Nanobody substitutions against tetratricopeptide repeat protein 28

The target is tetratricopeptide repeat protein 28 from Pleocyemata, possibly a single domain of it.

Target sequence: MSSLRAISVAAVTPSRTGAADAVSYMQQDLAVAKSLGDIAGECRAHGNLGSAYFSKGNYKEALTSHRYQLVLAMKCKDTQAAASALTSLGKWTQ

Starting nanobody: QVQLVESGGGLVQVGGSLRLSCVVSGSISSIDIMGWYRQAPGKRREMVADILVFDVSEYAGSVKGRFTISRDNAKKTSYLQMNNVKPEDTGVYYCRLVSGGSYWGQGTQVTVSS

Structure prediction before any mutation:
Amino acid sequence: MSSLRAISVAAVTPSRTGAADAVSYMQQDLAVAKSLGDIAGECRAHGNLGSAYFSKGNYKEALTSHRYQLVLAMKCKDTQAAASALTSLGKWTQ
Amino acid sequence: QVQLVESGGGLVQVGGSLRLSCVVSGSISSIDIMGWYRQAPGKRREMVADILVFDVSEYAGSVKGRFTISRDNAKKTSYLQMNNVKPEDTGVYYCRLVSGGSYWGQGTQVTVSS
């Protein structure tokens, strides 16, 4: 990923918009990946969203994000992303 | 080559119902995610509903309880049942498929009028 992400973080000054800043940025990454047909990027965006939601205590949203991450990781044969998704989802089955 | 064709869009009264269909043509090995997205003028395309493996359905909060996604794998078709429609449901509705790749339909217009 590129200087655009770094520029976006610096240029937006997100303190005024609060908690939506990181999730909003990640949601934009997700939308771009979907429009480009970039399954690997989409998988990564869902993983990032899942982690962000989990950190904020939004556990329902985190579970949803990691389900998407798992499905897409399996398609990309990304065993690391699949393992990460399973670990995150396992917190709900324990 | 994989093609997705939406149908069922059109004009619907507030509080009414409409059913969208999306037929997948071409050779596919699996159906991992089928989904519906929408885009209103001046807004980003947003997820409306997805149906994942094991028929787990996910919905946008704004449509939960009013819309239902379903699929018929034998016909390679997904459906979006839209009930109790509101003006904010107006937009172009796109079908999406994840099956070895990511595919989009051309979209069908839904217009909710009072």

The site is mostly helical. One stretch of the target runs from Lys34 and Ser35, through a loop at Gly37 and Asp38, to Ile39, Glu42 and His46. Another presents Thr64, Arg67, Tyr68, Val71, Leu72 and Lys75. All structures and outcomes here are model predictions, untested at the bench. Numbering is sequential along each chain rather than by an antibody scheme. Substitutions are always in the nanobody, and each step is made on, and compared with, the best design so far.

1. Val56Ile/Arg96Lys changes a CDR2 valine that grazes target Arg67 and a CDR3 arginine that forms a salt bridge with target Glu42, close to target Lys34. The variant is a far poorer predicted binder, with no reliable placement on the target. Lysine keeps the charge, so arginine's reach or hydrogen-bonding geometry may matter, though Ile56 could also be responsible.

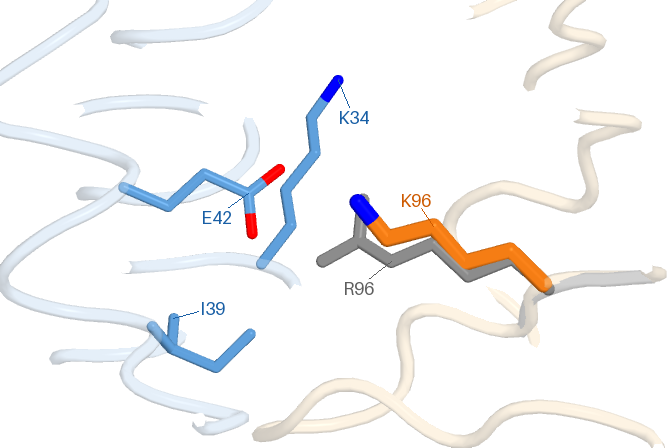
Arg96Lys, overlaid on the earlier pose, near target Lys34, Ile39 and Glu42, with the old side chain gray, the new one orange and target residues blue. Only one of the repeated predictions is pictured each time, with dashes for its possible hydrogen bonds; the text goes by what most predictions agree on, which may be fewer bonds.

2. In Ile31Thr/Phe54Asp/Val56Leu, the first two residues have no stable contact, and Val56 only brushes target Arg67. This is a much better predicted binder and becomes the best design so far. Thr31 hydrogen-bonds to target Lys75, as nanobody Ser30 stops doing so. Leu56 packs against target Thr64, Arg67 and Tyr68, with a backbone hydrogen bond to Tyr68, while Asp54 finds no partner. Nanobody Ile33 now reaches target Leu72, and Glu58 trades its salt bridge with target Arg67 for one with Lys34. Leucine's longer reach and threonine's hydroxyl both plausibly help.

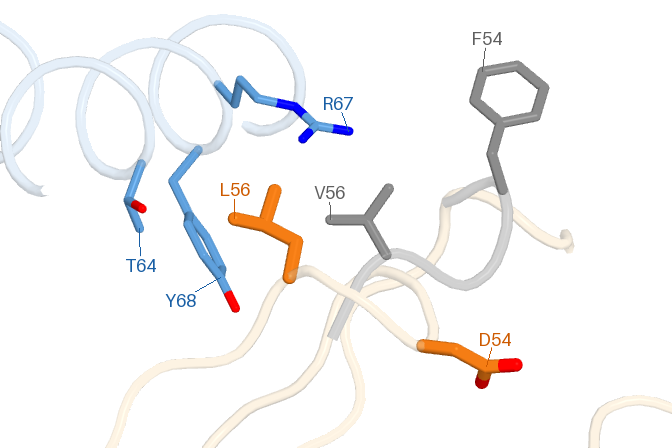
Val56Leu and Phe54Asp with target Thr64, Arg67 and Tyr68.

3. Ile28Leu/Gly101Arg alters a CDR1 residue with no lasting contact and a CDR3 glycine that skims target Ile39. The result is a poorer predicted binder. Neither new side chain adds a contact. Nanobody Arg45 and Ser102 gain hydrogen bonds to the target backbone at Ser35 and Gly37, and Ser102 leaves Ile39, a mixed picture that does not explain the decline.

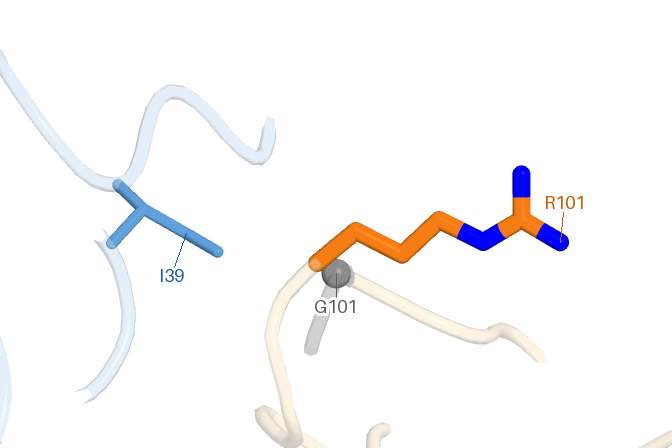
Gly101Arg beside target Ile39.

4. Asp50Val/Gly100Gln replaces a CDR2 aspartate that pairs with target Lys34 and both hydrogen-bonds to and packs against target Tyr68. Gly100 has no steady partner. A far poorer predicted binder results, without a dependable pose. Valine offers neither charge nor a side-chain hydrogen bond, making it the likelier cause.

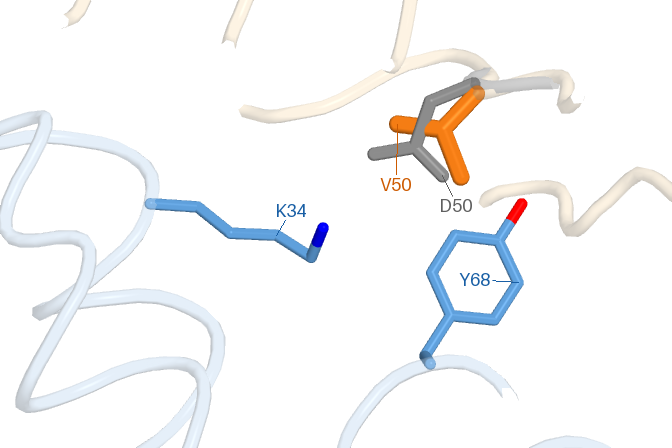
Asp50Val, overlaid on the earlier pose, with target Lys34 and Tyr68.

5. Asp32Thr/Asp50Ile/Gly100Ser changes the same two positions, along with the CDR1 aspartate that forms a salt bridge with target Lys75. Again the predicted binder is much poorer, and its placement is uncertain. Taking acidic partners from both target lysines probably costs too much.

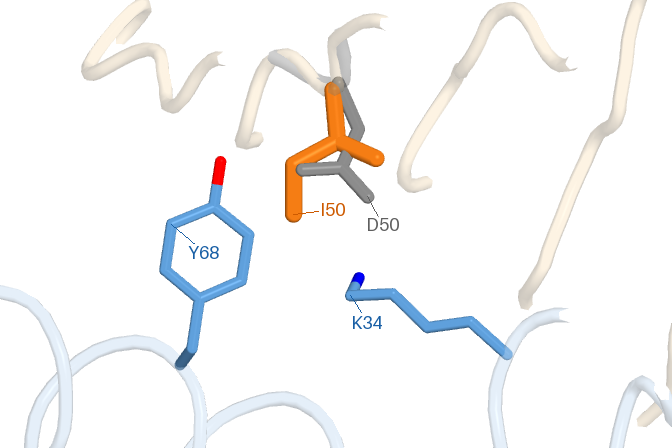
Asp50Ile, overlaid on the earlier pose, with target Lys34 and Tyr68.

6. Ser99Arg/Gly101Asn involves CDR3 residues at the fringes of target Lys75 and Ile39, respectively. It makes a poorer predicted binder. The new residues stay peripheral. Nanobody Ile33 gains packing on Lys75, but Asp32 loses its salt bridge there, Asp50 loses a hydrogen bond to target Tyr68, and Ser102 leaves Ile39. An added positive charge near Lys75 may disturb that arrangement.

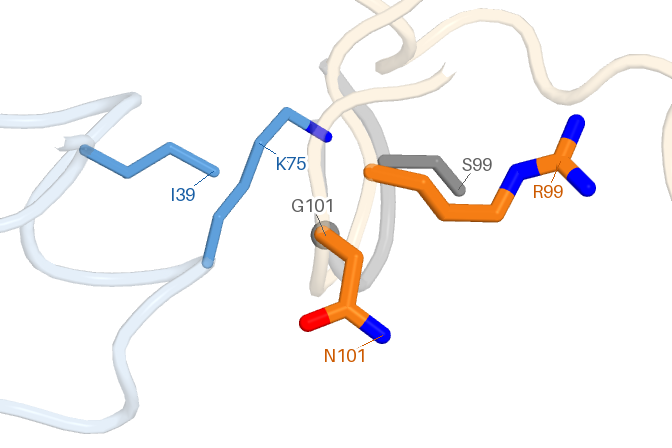
Ser99Arg and Gly101Asn with target Ile39 and Lys75.

7. Asp32Tyr/Glu58Leu exchanges the partner of target Lys75 and a CDR2 glutamate that pairs with target Lys34 while lying against Tyr68. The outcome is a far poorer predicted binder that cannot be placed reliably. Larger hydrophobic surfaces apparently do not compensate for the missing charges.

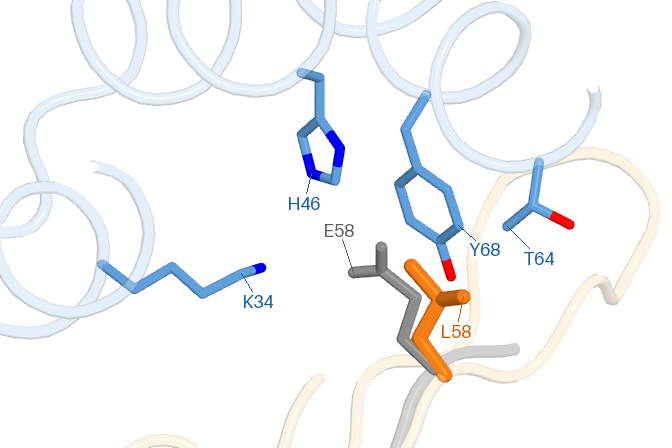
Glu58Leu, overlaid on the earlier pose, among target Lys34, His46, Thr64 and Tyr68.

8. Ile51Leu/Leu56Met/Glu58Arg/Gly100Ala centers on CDR2. Ile51 grazes target Tyr68, Leu56 covers target Thr64, Arg67 and Tyr68, Glu58 pairs with target Lys34, and Gly100 is free. This too is a much poorer predicted binder. Met56 packs on target Leu63, Thr64 and Arg67 but gives up Tyr68. Arg58 hydrogen-bonds to target His46 and packs on Thr64 and Tyr68, and nanobody Asp54 pairs with Arg67. These gains seemingly cannot offset the lost Lys34 salt bridge and leucine's hold on Tyr68.

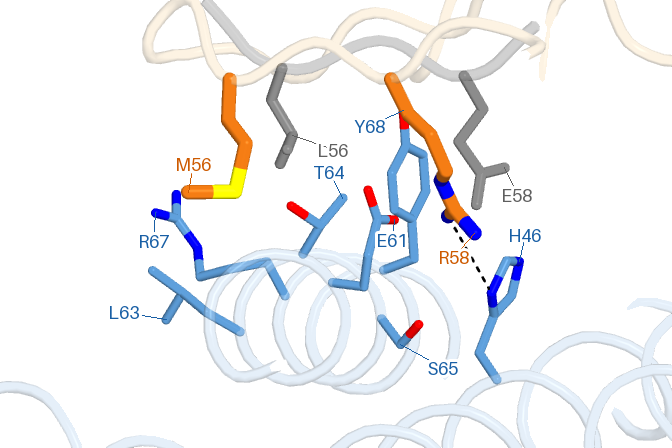
Glu58Arg and Leu56Met with target His46, Leu63, Thr64, Arg67 and Tyr68.

9. Ile33Val/Leu52Tyr/Arg96Tyr/Gly101Ser spans all three CDRs. Ile33 and Leu52 pack against target Tyr68 and Val71, with Ile33 also reaching Leu72. Arg96 pairs with target Glu42, and Gly101 brushes Ile39. The variant is a far poorer predicted binder, and no convincing pose emerges. Reshaped hydrophobic packing or the missing salt bridge could each account for it.

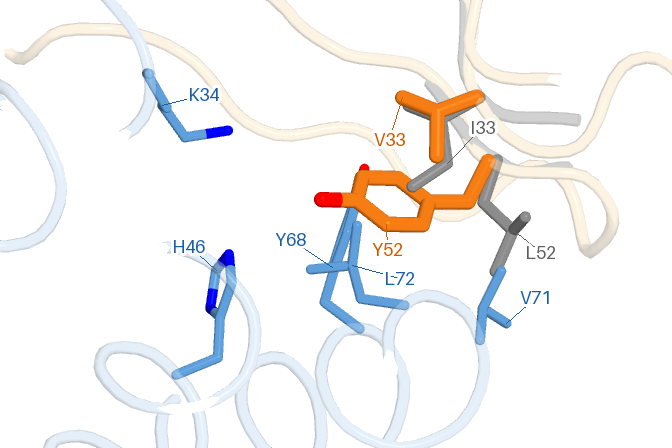
Leu52Tyr and Ile33Val, overlaid on the earlier pose, with target Tyr68, Val71 and Leu72.

10. Ile33Arg/Leu52Ile changes only the two aliphatic residues lying against target Tyr68 and Val71. It yields a much poorer predicted binder of uncertain pose. Arginine is the more obvious suspect, since it brings a positive charge to a hydrophobic patch bordered by target Lys75.

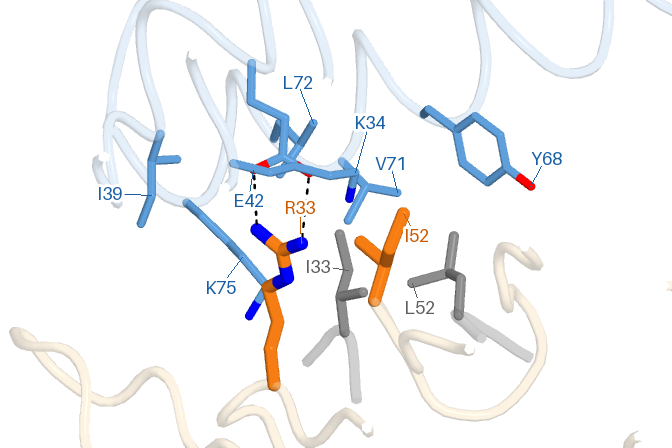
Ile33Arg and Leu52Ile with target Tyr68, Val71, Leu72 and Lys75.

11. Thr31Ile/Leu56Tyr/Gly101Lys/Ser102Arg replaces the hydroxyl bonded to target Lys75, the leucine against target Thr64, Arg67 and Tyr68, and two CDR3 residues by target Ile39. The predicted binder is far poorer, with no trustworthy pose. Ile31 cannot make threonine's hydrogen bond, and the other three add bulk that may not fit.

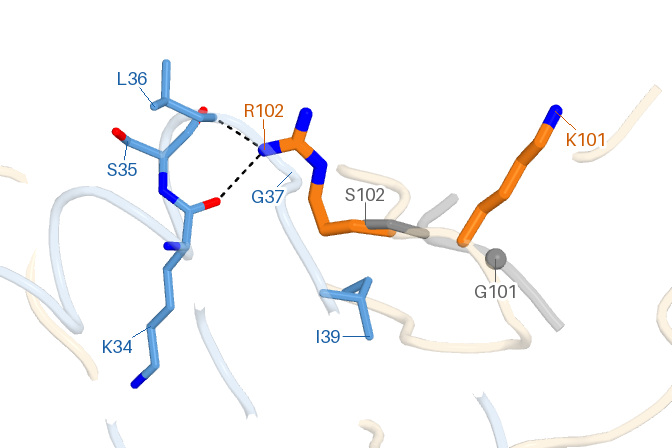
Ser102Arg and Gly101Lys near target Lys34, Ser35, Gly37 and Ile39.

12. With Ile51Thr/Arg96Gln, the residues changed are one that grazes target Tyr68 and the partner of target Glu42. The pair gives a much poorer predicted binder. Thr51 stays marginal, Gln96 makes no stable contact, and nanobody Val98 and Ser102 both leave target Ile39, although Glu58 gains a hydrogen bond to target His46. The Glu42 salt bridge therefore seems to help hold CDR3 in place.

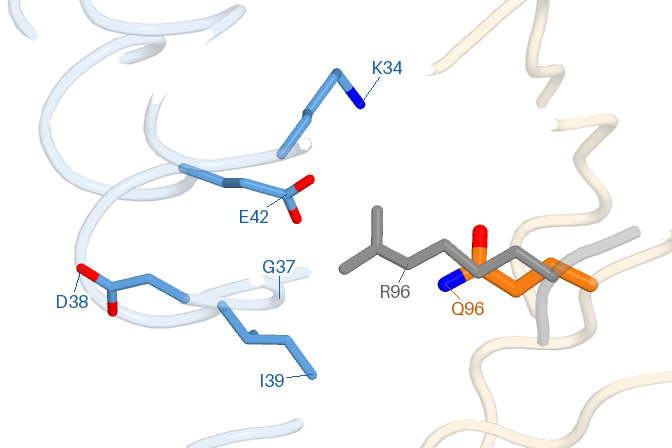
Arg96Gln near target Lys34, Ile39 and Glu42.

13. Ser57Arg/Ser99Leu/Ser102Ala removes three serines. The first two lightly touch target Tyr68 and Lys75, and the third packs on target Ile39. A far poorer predicted binder follows. Arg57 has no steady contact, Leu99 stays marginal, and Ala102 only skims target Gly37 and Ile39. Such modest changes hardly explain so large a drop.

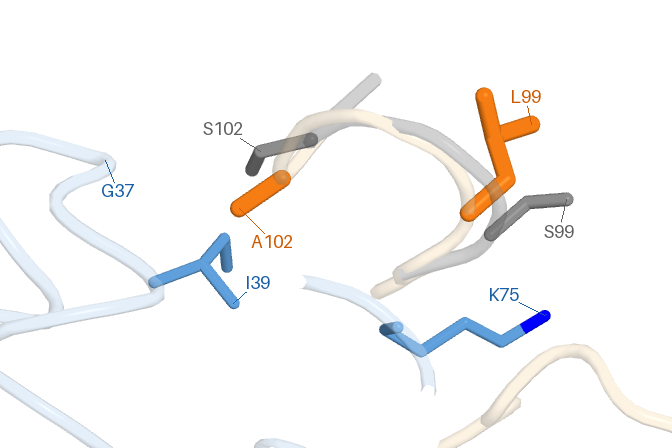
Ser102Ala and Ser99Leu with target Gly37, Ile39 and Lys75.

14. Ile33Pro/Leu56Val changes the residues packed on either side of target Tyr68, toward Leu72 and Thr64 respectively. This is a much poorer predicted binder, lacking a reliable pose. Val56 restores a residue that made little contact at the start, and proline may both shrink the packing surface and distort CDR1.

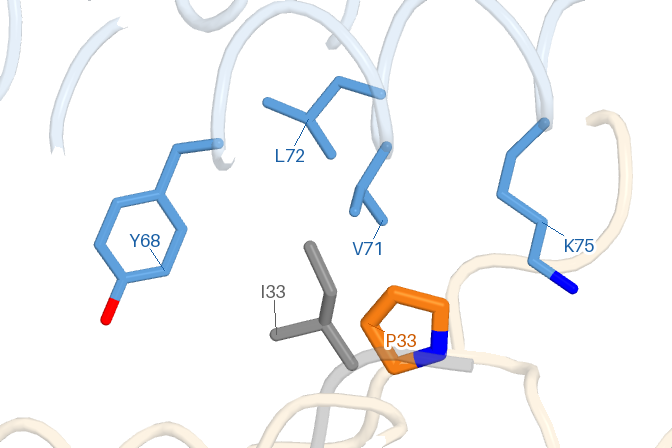
Ile33Pro with target Tyr68, Val71, Leu72 and Lys75.

15. Leu52Lys/Arg96Tyr/Ser102Arg replaces residues that contact target Tyr68 and Val71, Glu42, and Ile39, in that order. The design is a far poorer predicted binder and has no settled placement. It puts charges beside hydrophobic residues while removing the partner of Glu42, any of which could hurt.

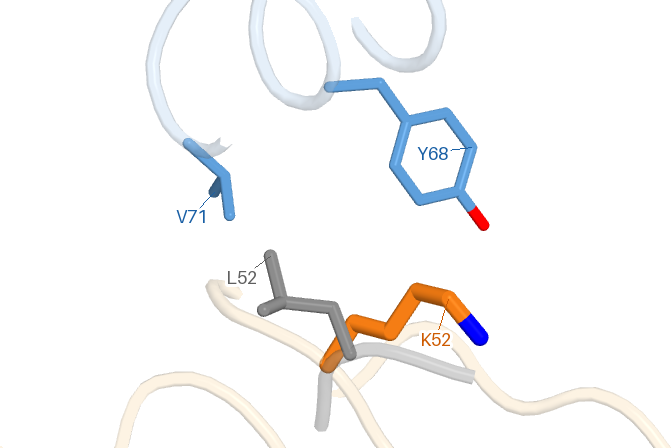
Leu52Lys with target Tyr68 and Val71.

16. Val53Ser/Gly101Arg alters two peripheral residues, which graze target Arg67 and Ile39, respectively. The result is a better predicted binder and is carried forward. Ser53 has no steady contact, and Arg101 stays marginal. Nanobody Asp55 now forms a salt bridge with Arg67, and Ser102 exchanges packing on Ile39 for a hydrogen bond to the backbone of target Gly37, while Leu52 leaves target Tyr68. Because Gly101Arg also appeared in step 3, Ser53 may be the difference, perhaps by letting CDR2 bring Asp55 toward Arg67.

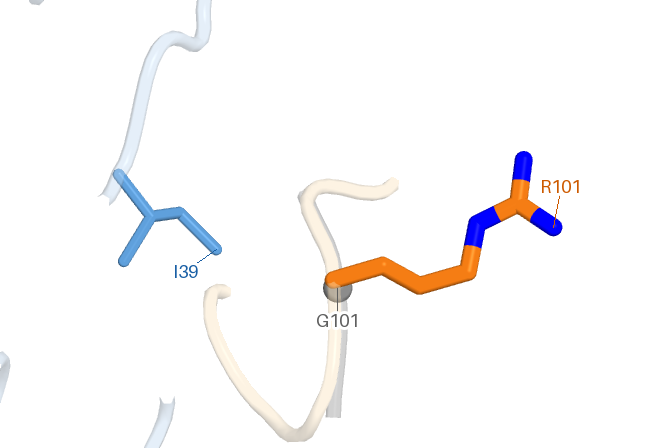
Gly101Arg beside target Ile39.

17. Ile33His/Arg96Tyr changes the isoleucine on target Tyr68, Val71 and Leu72 and the arginine paired with target Glu42. It is a much poorer predicted binder, and the pose shifts. His33 hydrogen-bonds to Glu42, Tyr96 bonds to and packs on target Lys34, and nanobody Leu52 moves onto Tyr68 and Leu72. Nanobody Thr31 loses target Lys75. The new polar contacts appear to be weak replacements for the original packing and salt bridge.

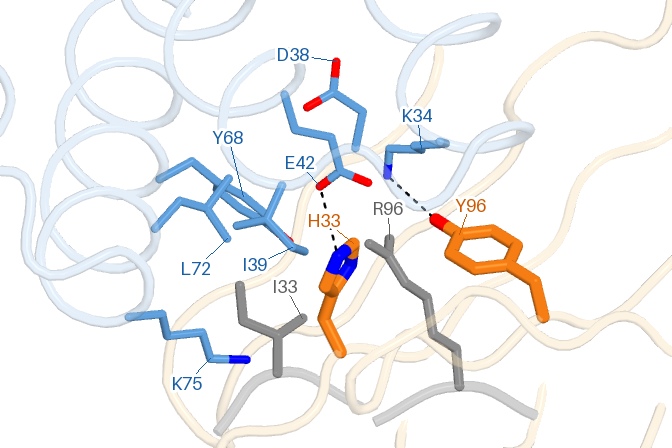
Ile33His and Arg96Tyr with target Lys34, Glu42, Tyr68, Leu72 and Lys75.

18. In Asp50Val/Ser57Asp/Arg101Glu, Asp50 engages target Lys34 and Tyr68, while the other two only brush target Tyr68 and Ile39. The predicted binder is far poorer and cannot be positioned with confidence. Acids added elsewhere do not rescue the loss of Asp50, suggesting that the location of the charge matters.

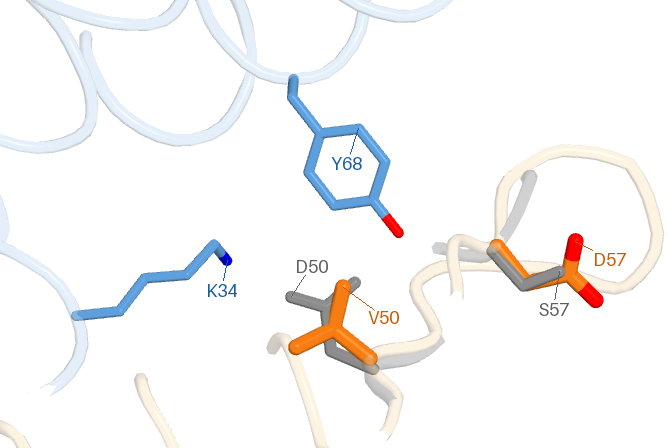
Asp50Val and Ser57Asp, overlaid on the earlier pose, with target Lys34 and Tyr68.

19. Ile28Leu/Leu52Val/Val98Thr/Gly100Thr changes a residue with no stable contact, the leucine on target Val71, the valine on target Ile39, and a glycine skimming target Ile39 and Lys75. This gives a better predicted binder, which is kept. Val52 packs on target Tyr68, Thr98 retains Ile39, and Leu28 and Thr100 contribute little directly. Nanobody Asp55 adds a backbone hydrogen bond to target Arg67, while backbone bonds from Thr31 to target Lys75 and from Arg45 to target Ser35 disappear. The smaller valine may seat CDR2 more snugly, but no substitution is isolated.

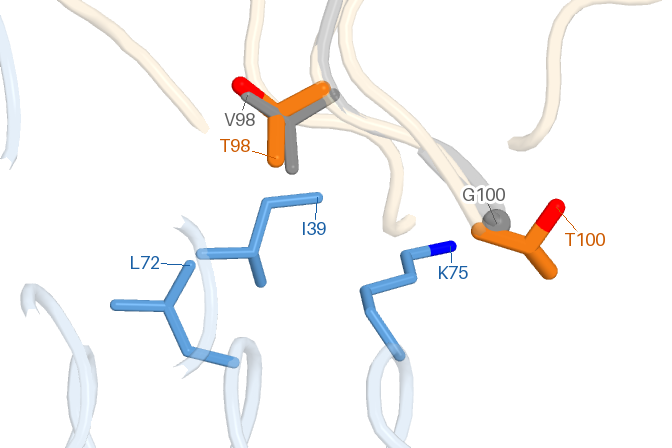
Val98Thr and Gly100Thr with target Ile39, Leu72 and Lys75.

The overall best combines steps 2, 16 and 19. It is a far better predicted binder than the starting nanobody, with a confidently modelled interface.

Final nanobody: QVQLVESGGGLVQVGGSLRLSCVVSGSLSSTDIMGWYRQAPGKRREMVADIVSDDLSEYAGSVKGRFTISRDNAKKTSYLQMNNVKPEDTGVYYCRLTSTRSYWGQGTQVTVSS

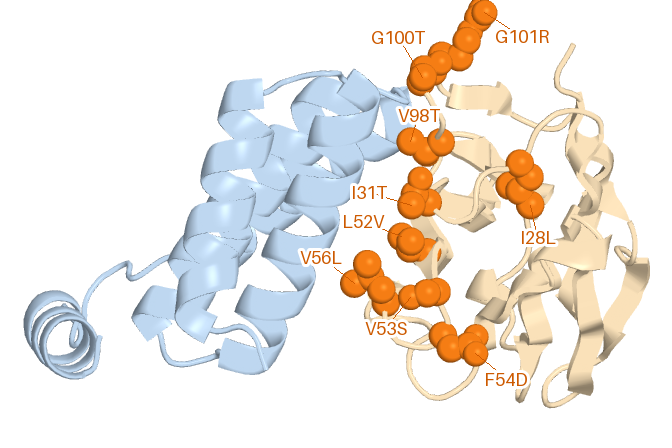
The final complex, with the target pale blue, the nanobody pale orange and side chains that differ from the start as orange spheres.

The predictions favor aliphatic packing around target Tyr68, surrounded by matched charges. Nanobody Ile33 covers target Tyr68, Val71 and Leu72, Val52 meets Tyr68, and Leu56 spans Thr64, Arg67 and Tyr68. The target's basic residues call for acidic or hydroxyl partners: Asp50 and Glu58 for Lys34, Asp55 for Arg67, and Asp32 and Thr31 for Lys75. Asp50 also hydrogen-bonds to Tyr68. Target Glu42 is best served by Arg96, with small residues nearby, Thr98 against target Ile39 and Ser102 at the Gly37 backbone.

Although substitutions were always tried in groups, the predictions consistently disfavor designs that remove the acids at nanobody positions 32, 50 or 58, replace Arg96 even with lysine, or put charged or aromatic side chains at 33, 52 or 56.